Shaping a minibinder against Peptidase M15

The surface this binder covers on bacterial Peptidase M15 combines an exposed strand edge with the face of a neighboring helix. Methionine, isoleucine and leucine side chains form a hydrophobic patch, with lysines and arginines around it.

Target sequence: MYKFFKLEEFSCRCCGKNLIAEELVKKLDMAREISGVPYKITSGYRCEKHNTSVGGSENSSHKRGLAADIYTKDHNIRMVIIGGLIKAGFKRIGIAKKFIHVDIDKKKSNCLWLY

The starting minibinder, 94 residues long: GKKYVYDLNILDNLDAARKKAKKLISEVYKEVEAGDYSDEVRKQVKKLYEAVMNDTSAAGVDLSIFDILLEENDEVAAKFIFVAVLQFYLEALQ

A model of the two together, with the target as the first chain:
């Protein structure tokens, strides 16, 4: 059981299937507690069909249930979220204008990037 | 696609992380001082520069200028935010 998240927040938006890794959700729960601000999950697990339809890569970590996108409204909240994510141990963080991507995909190099 | 990718394994070596932060913020500071940036951008970049170079807190830096930097020079924006992340992390270890 998680303090701040329900598993259905991470289900595939097209079909409702949910193969999200519990390790990811636990780490997000820790990050949310550290940040002290709400996280709105806009994408979690993606099935093959959904990943293709949203232009996701063939090697997308979302297809393996290892990634989530977090919506952010303003820059100061964005930095508070990023701080919490780093303190919770995330080492793969992508920053876009309207969301933050995190993943725990060990097949990929630890990095911070911009979209 | 991904832009301006920065290695987060650098956090496993704090001396390397400090050196990287100092190098990048110096590049940002030079660009902002030489370019046509608003007074607020110049002020906050200088604050982060001073915090990083003196190993002091960046808590007073208004990171909202990141959105302004993204519109003006996305490479500078990327360096700025990565330096801020490094500095906040280094502060948390103290």

The binder lays its N-terminal loop and the start of helix 1 along the strand edge, while helices 4 and 5 cover the patch. Each variant adds mutations to the parent sequence, meaning the best design so far, and is compared with it. All structures and outcomes here are computed predictions, with nothing measured in a lab.

1. What does Y4->Q + Y6->K do to the binder's N-terminal loop? The modelled interface deteriorates sharply. In the parent sequence, Y4 grazes target L112, W113 and L114, while Y6 forms a backbone hydrogen bond with target L112. The variant cannot be placed reliably, so its contacts are unknown, and we can only infer that one or both rings help seat the loop.

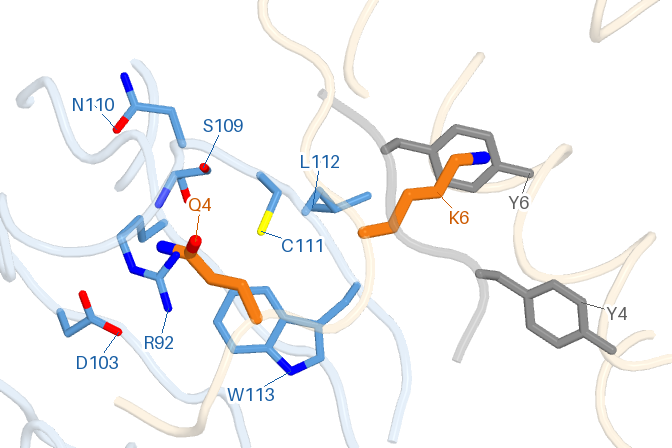
Y4->Q + Y6->K is overlaid on the parent's pose near target R92, C111, L112 and W113, with old side chains gray, new ones orange and target residues blue. In every panel, a dashed line is a polar contact in that particular model; the description keeps to bonds found in a majority of the models.

2. How does helix 5 respond to D74->P + Y89->H? The variant ranks higher and becomes the parent sequence. Position 74 only brushes target L114 before and after, and histidine makes less contact with target I86 than tyrosine does. The gain may come from the loop, where binder K3 now rests against target Y115 and binder Y4 against target L114.

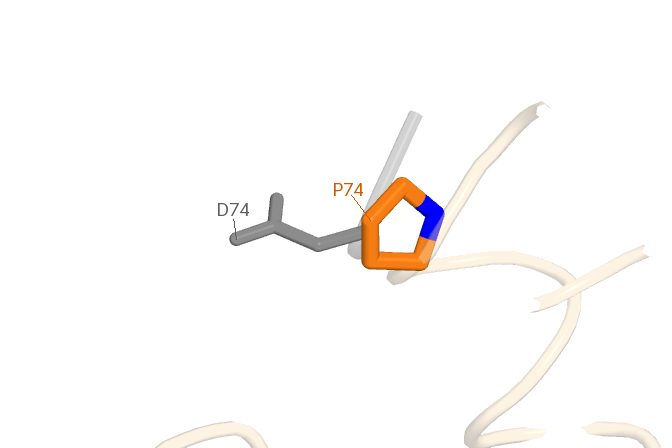
D74->P is shown with no target residue close enough to draw.

3. Does E71->N + I81->Y make a difference? It is predicted to be neutral, and the parent sequence stays. In helix 4, asparagine gives up the salt bridge to target K97. In helix 5, the larger tyrosine keeps contact with target M79 and I95 and also reaches I82. Gains and losses may simply cancel.

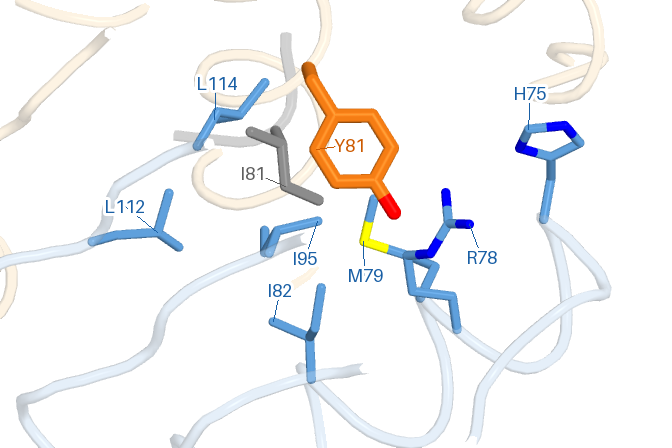
I81->Y appears among target R78, M79, I82, I95 and L112.

4. What happens with the lysines of Y6->K + D12->K? The variant ranks far lower. Binder position 6 keeps its backbone bond to target L112, but position 12 in helix 1 loses its salt bridge to target K91. Extra positive charge plausibly suits this basic surface poorly, though neither mutation is isolated.

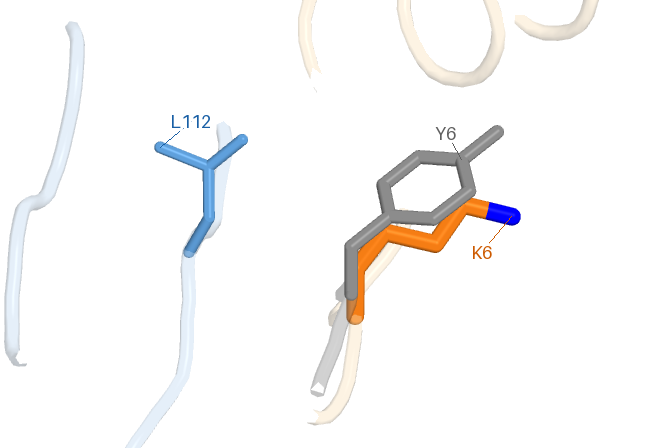
Y6->K is shown beside target L112.

5. What if one side chain grows and another shrinks, as in L63->Y + I81->A? The modelled interface improves, and both are carried forward. In helix 4, tyrosine lies against target M79 as leucine does, while alanine in helix 5 largely withdraws from target M79 and I95. Binder A92 also meets target K87. Aromatic rings pair well with methionine, which may contribute.

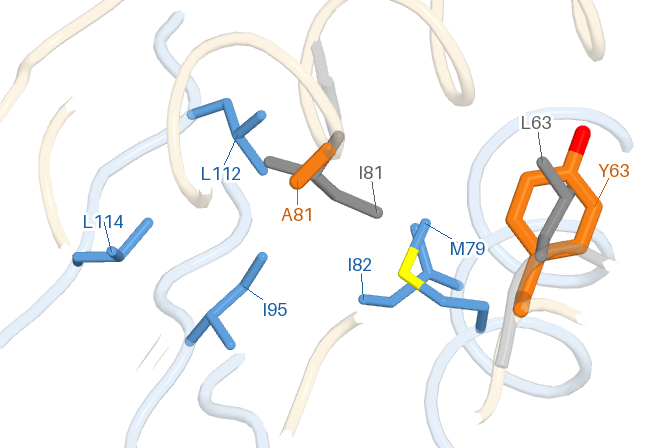
L63->Y + I81->A is shown with target M79, I82, I95, L112 and L114.

6. How does E71->L + F88->Y fare? It is expected to hurt. Position 71 loses its faint contact with target K97. In helix 5, the ring at 88 stays against target M79 and G83 and adds a hydrogen bond to the M79 backbone. That bond may not repay the cost of taking a hydroxyl out of water, or leucine may suit its charged neighbor poorly.

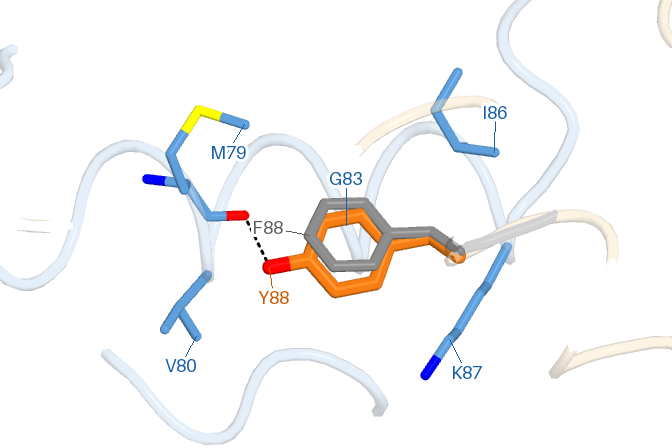
F88->Y is drawn near target M79, G83, I86 and K87.

7. Does the basic surface welcome K2->D + L11->E? The pair is predicted to be strongly deleterious. Loop position 2 still touches target W113 and no longer puts a positive charge near target R92. In helix 1, position 11 trades nonpolar contact with target K91 for a salt bridge, while binder D12 loses its own bridge to that lysine. The new acid may merely displace an existing partner.

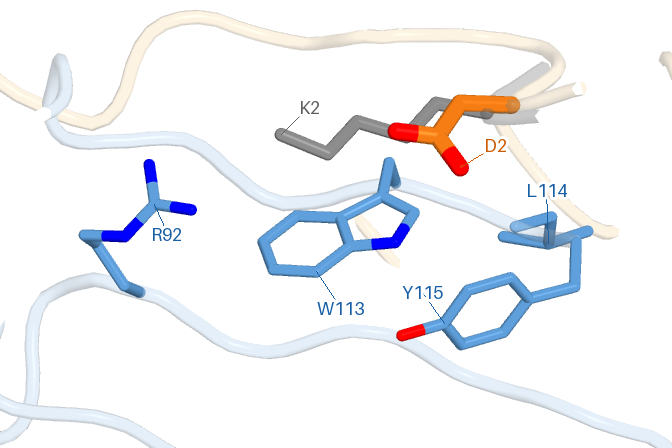
K2->D is shown with target R92, W113, L114 and Y115.

8. What comes of D12->I + A81->D? This variant ranks much lower. Isoleucine cannot keep the salt bridge to target K91. Aspartate forms one with target R78, where alanine only skims the hydrophobic patch, but binder F66 loses contact with target M79 and I95. A charge here may disrupt the surrounding packing.

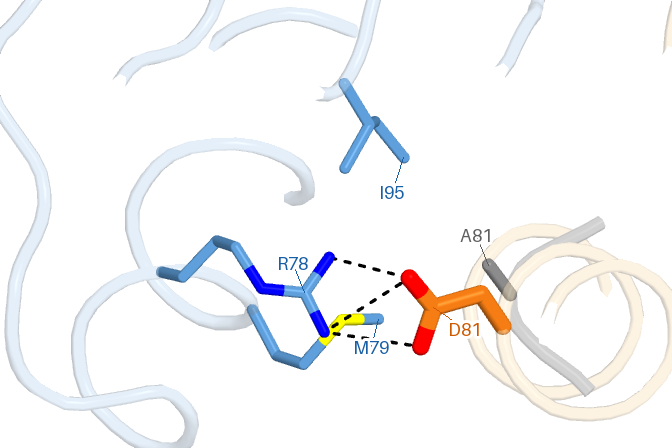
A81->D appears beside target R78, M79 and I95.

9. What about the rings of L8->Y + S64->H? The modelled interface deteriorates greatly. In helix 1, L8 nestles among target K91, N110, C111 and L112; tyrosine keeps the backbone bond to N110 but loses L112. In helix 4, histidine forfeits serine's hydrogen bond to target N76. Either ring may be too bulky for its site.

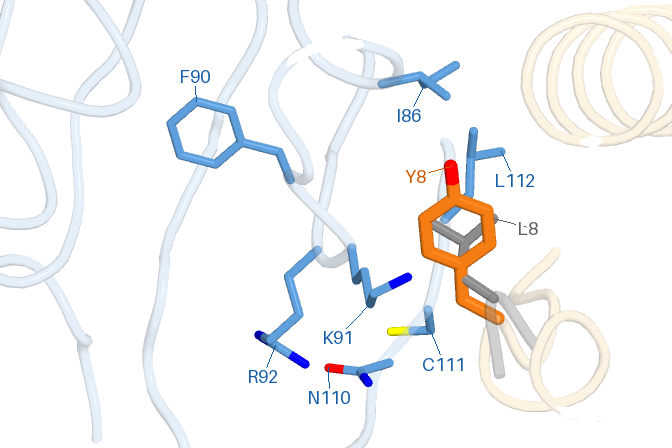
L8->Y is drawn among target I86, K91, N110, C111 and L112.

10. Where does E33->K + P74->E lead? It is predicted to be beneficial, giving a new parent sequence. Position 33, in helix 2, has no lasting target contact either way. Glutamate at 74 brushes target L114, as proline does, and now also K97, whose charge it complements. Binder L70 gains contact with both, and binder K3 hydrogen bonds to the target Y115 backbone, so the benefit may be indirect.

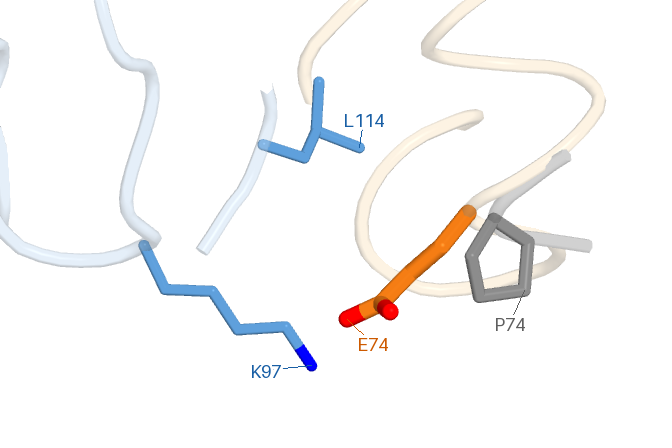
P74->E is shown near target K97 and L114.

11. Do the conservative mutations E91->D + A92->V matter at the end of helix 5? Together they rank lower. Binder E91 lies along target K87 and forms a salt bridge with it, whereas aspartate does neither, probably because it is too short. Valine retains alanine's contact with the same lysine.

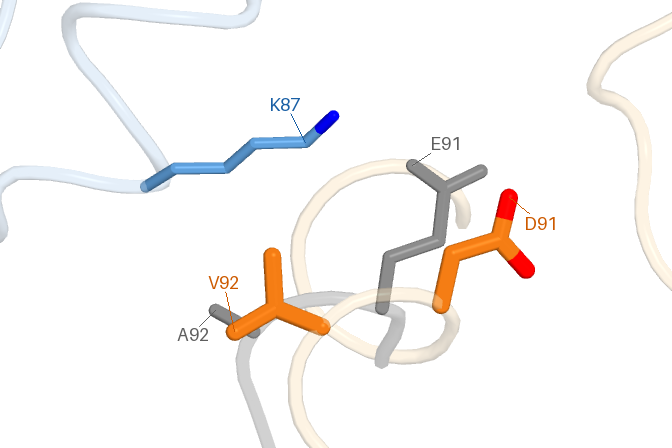
E91->D + A92->V is shown beside target K87.

12. What is the effect of L70->K + E91->K? It is expected to hurt badly. In helix 4, leucine's close fit against target K97 and L114 fades to a glancing contact, and position 91 loses target K87. Each new lysine sits at a position that faces a target lysine, making repulsion a reasonable explanation.

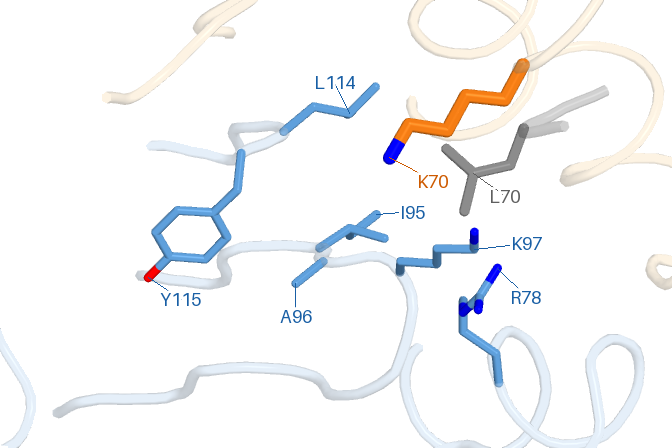
L70->K appears with target R78, I95, K97, L114 and Y115.

13. How does the interface take L8->N + F66->I? The variant ranks far below the parent sequence. Asparagine hydrogen bonds to the target K91 backbone but loses leucine's packing with K91 and L112. In helix 4, position 66 leaves target R78, M79 and I95 for H75. A polar bond seems poor compensation for the lost hydrophobic contact.

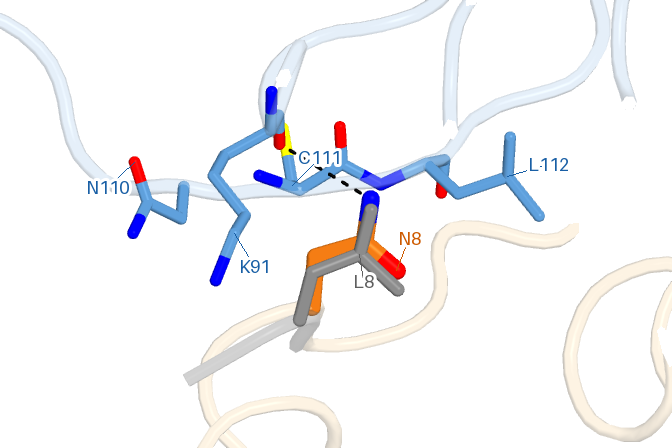
L8->N is drawn with target K91, N110, C111 and L112.

14. What do the small size changes of V5->L + E71->D bring? The modelled interface deteriorates. In the loop, valine sits snugly against target C111 and W113, while leucine only grazes them. Aspartate turns the contact with target K97 into a salt bridge. Valine's preference for an extended backbone may matter more than that added bridge.

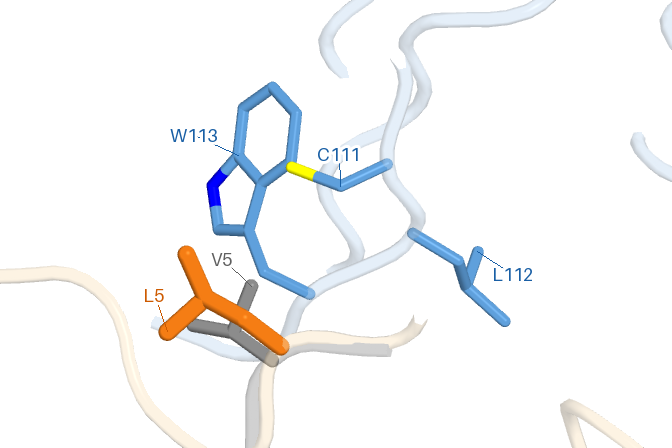
V5->L is shown along target C111, L112 and W113.

15. What if Y63->L + H89->Y restores the starting residues at these positions? The reversal is predicted to be deleterious. Leucine still meets target M79, and tyrosine regains fuller contact with target I86, so the local contacts do not explain it. Elsewhere, binder K3 loses its bond to target Y115, and binder V85 parts from target L112.

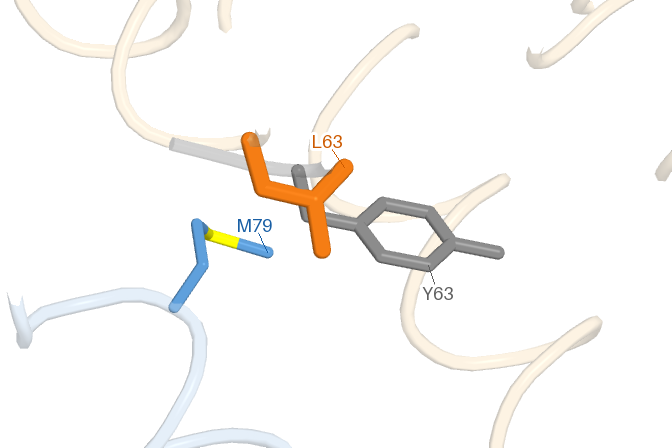
Y63->L appears next to target M79.

16. How does K2->P + D39->K compare? It ranks lower. Proline keeps the contact with target W113 and removes the like charge near target R92, while position 39 in helix 3 has no lasting target contact either way. Proline may constrain the loop, since neighboring binder K3 loses its bond to target Y115.

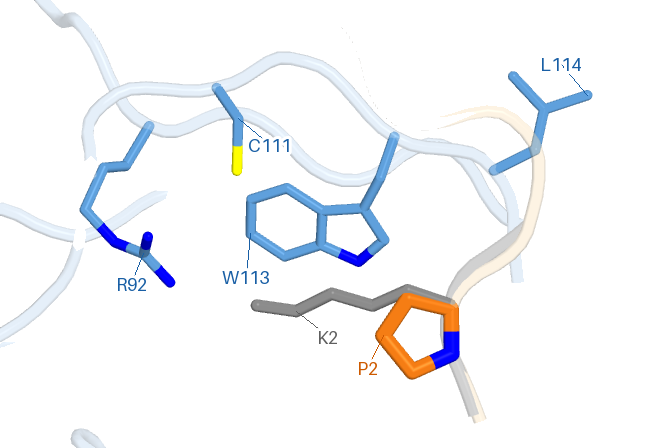
K2->P is drawn near target R92, C111, W113 and L114.

17. What follows from Y6->V + E74->L? The variant ranks about level, so the parent sequence is kept. Valine preserves the backbone bond to target L112, and leucine sits more closely against target L114 than glutamate does. The ring at 6 therefore seems dispensable, unless the leucine masks its loss.

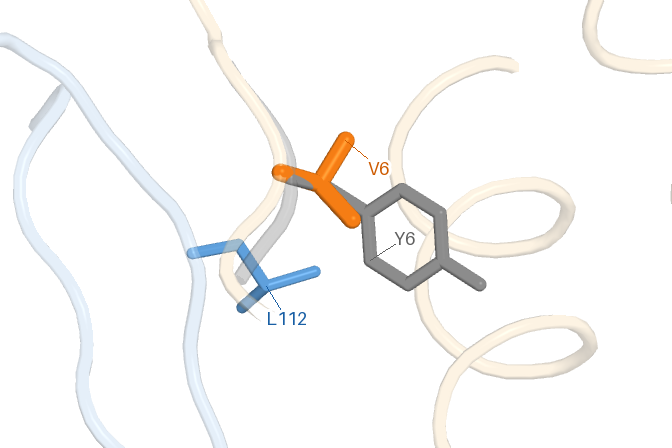
Y6->V is shown beside target L112.

The best design is variant 10, which ranks far higher than the start and differs from it by E33->K + L63->Y + D74->E + I81->A + Y89->H.

Final sequence: GKKYVYDLNILDNLDAARKKAKKLISEVYKEVKAGDYSDEVRKQVKKLYEAVMNDTSAAGVDYSIFDILLEENEEVAAKFAFVAVLQFHLEALQ

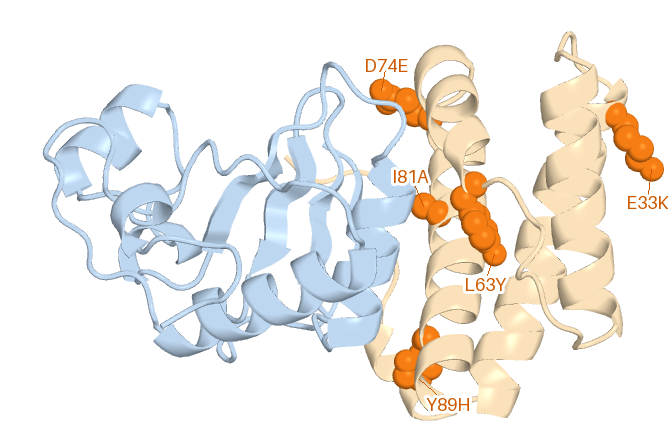
The whole final complex shows the target in pale blue and the binder in pale orange, with side chains that differ from the start as orange spheres.

What does this target want from a binder? Because the mutations come in pairs, preferences at single positions are inferences. Along the strand edge, the predictions favor backbone hydrogen bonds from binder positions 3, 6 and 8 to target L114, L112 and N110, supported by a compact valine at 5 and leucines at 8 and 11.

Over the hydrophobic patch, they favor aromatic rings at binder 63, 66 and 88 around target M79, with aliphatic side chains at 70 and 85. Binder position 81 accepts uncharged residues of several sizes, and alanine is enough. At the rim, the preferred partners are binder D67 for target R78 and a glutamate at 91, long enough to reach target K87. Both variants replacing binder D12 rank far lower, although its salt bridge is not among the final design's contacts.

The predictions argue against lysine at binder 6, 12, 70 or 91, aspartate or proline at 2, an acid at 11 or 81, and a bulky or polar replacement for L8. Above all, they favor preserving hydrophobic packing, since variants that gain a salt bridge or hydrogen bond while losing that fit repeatedly rank lower.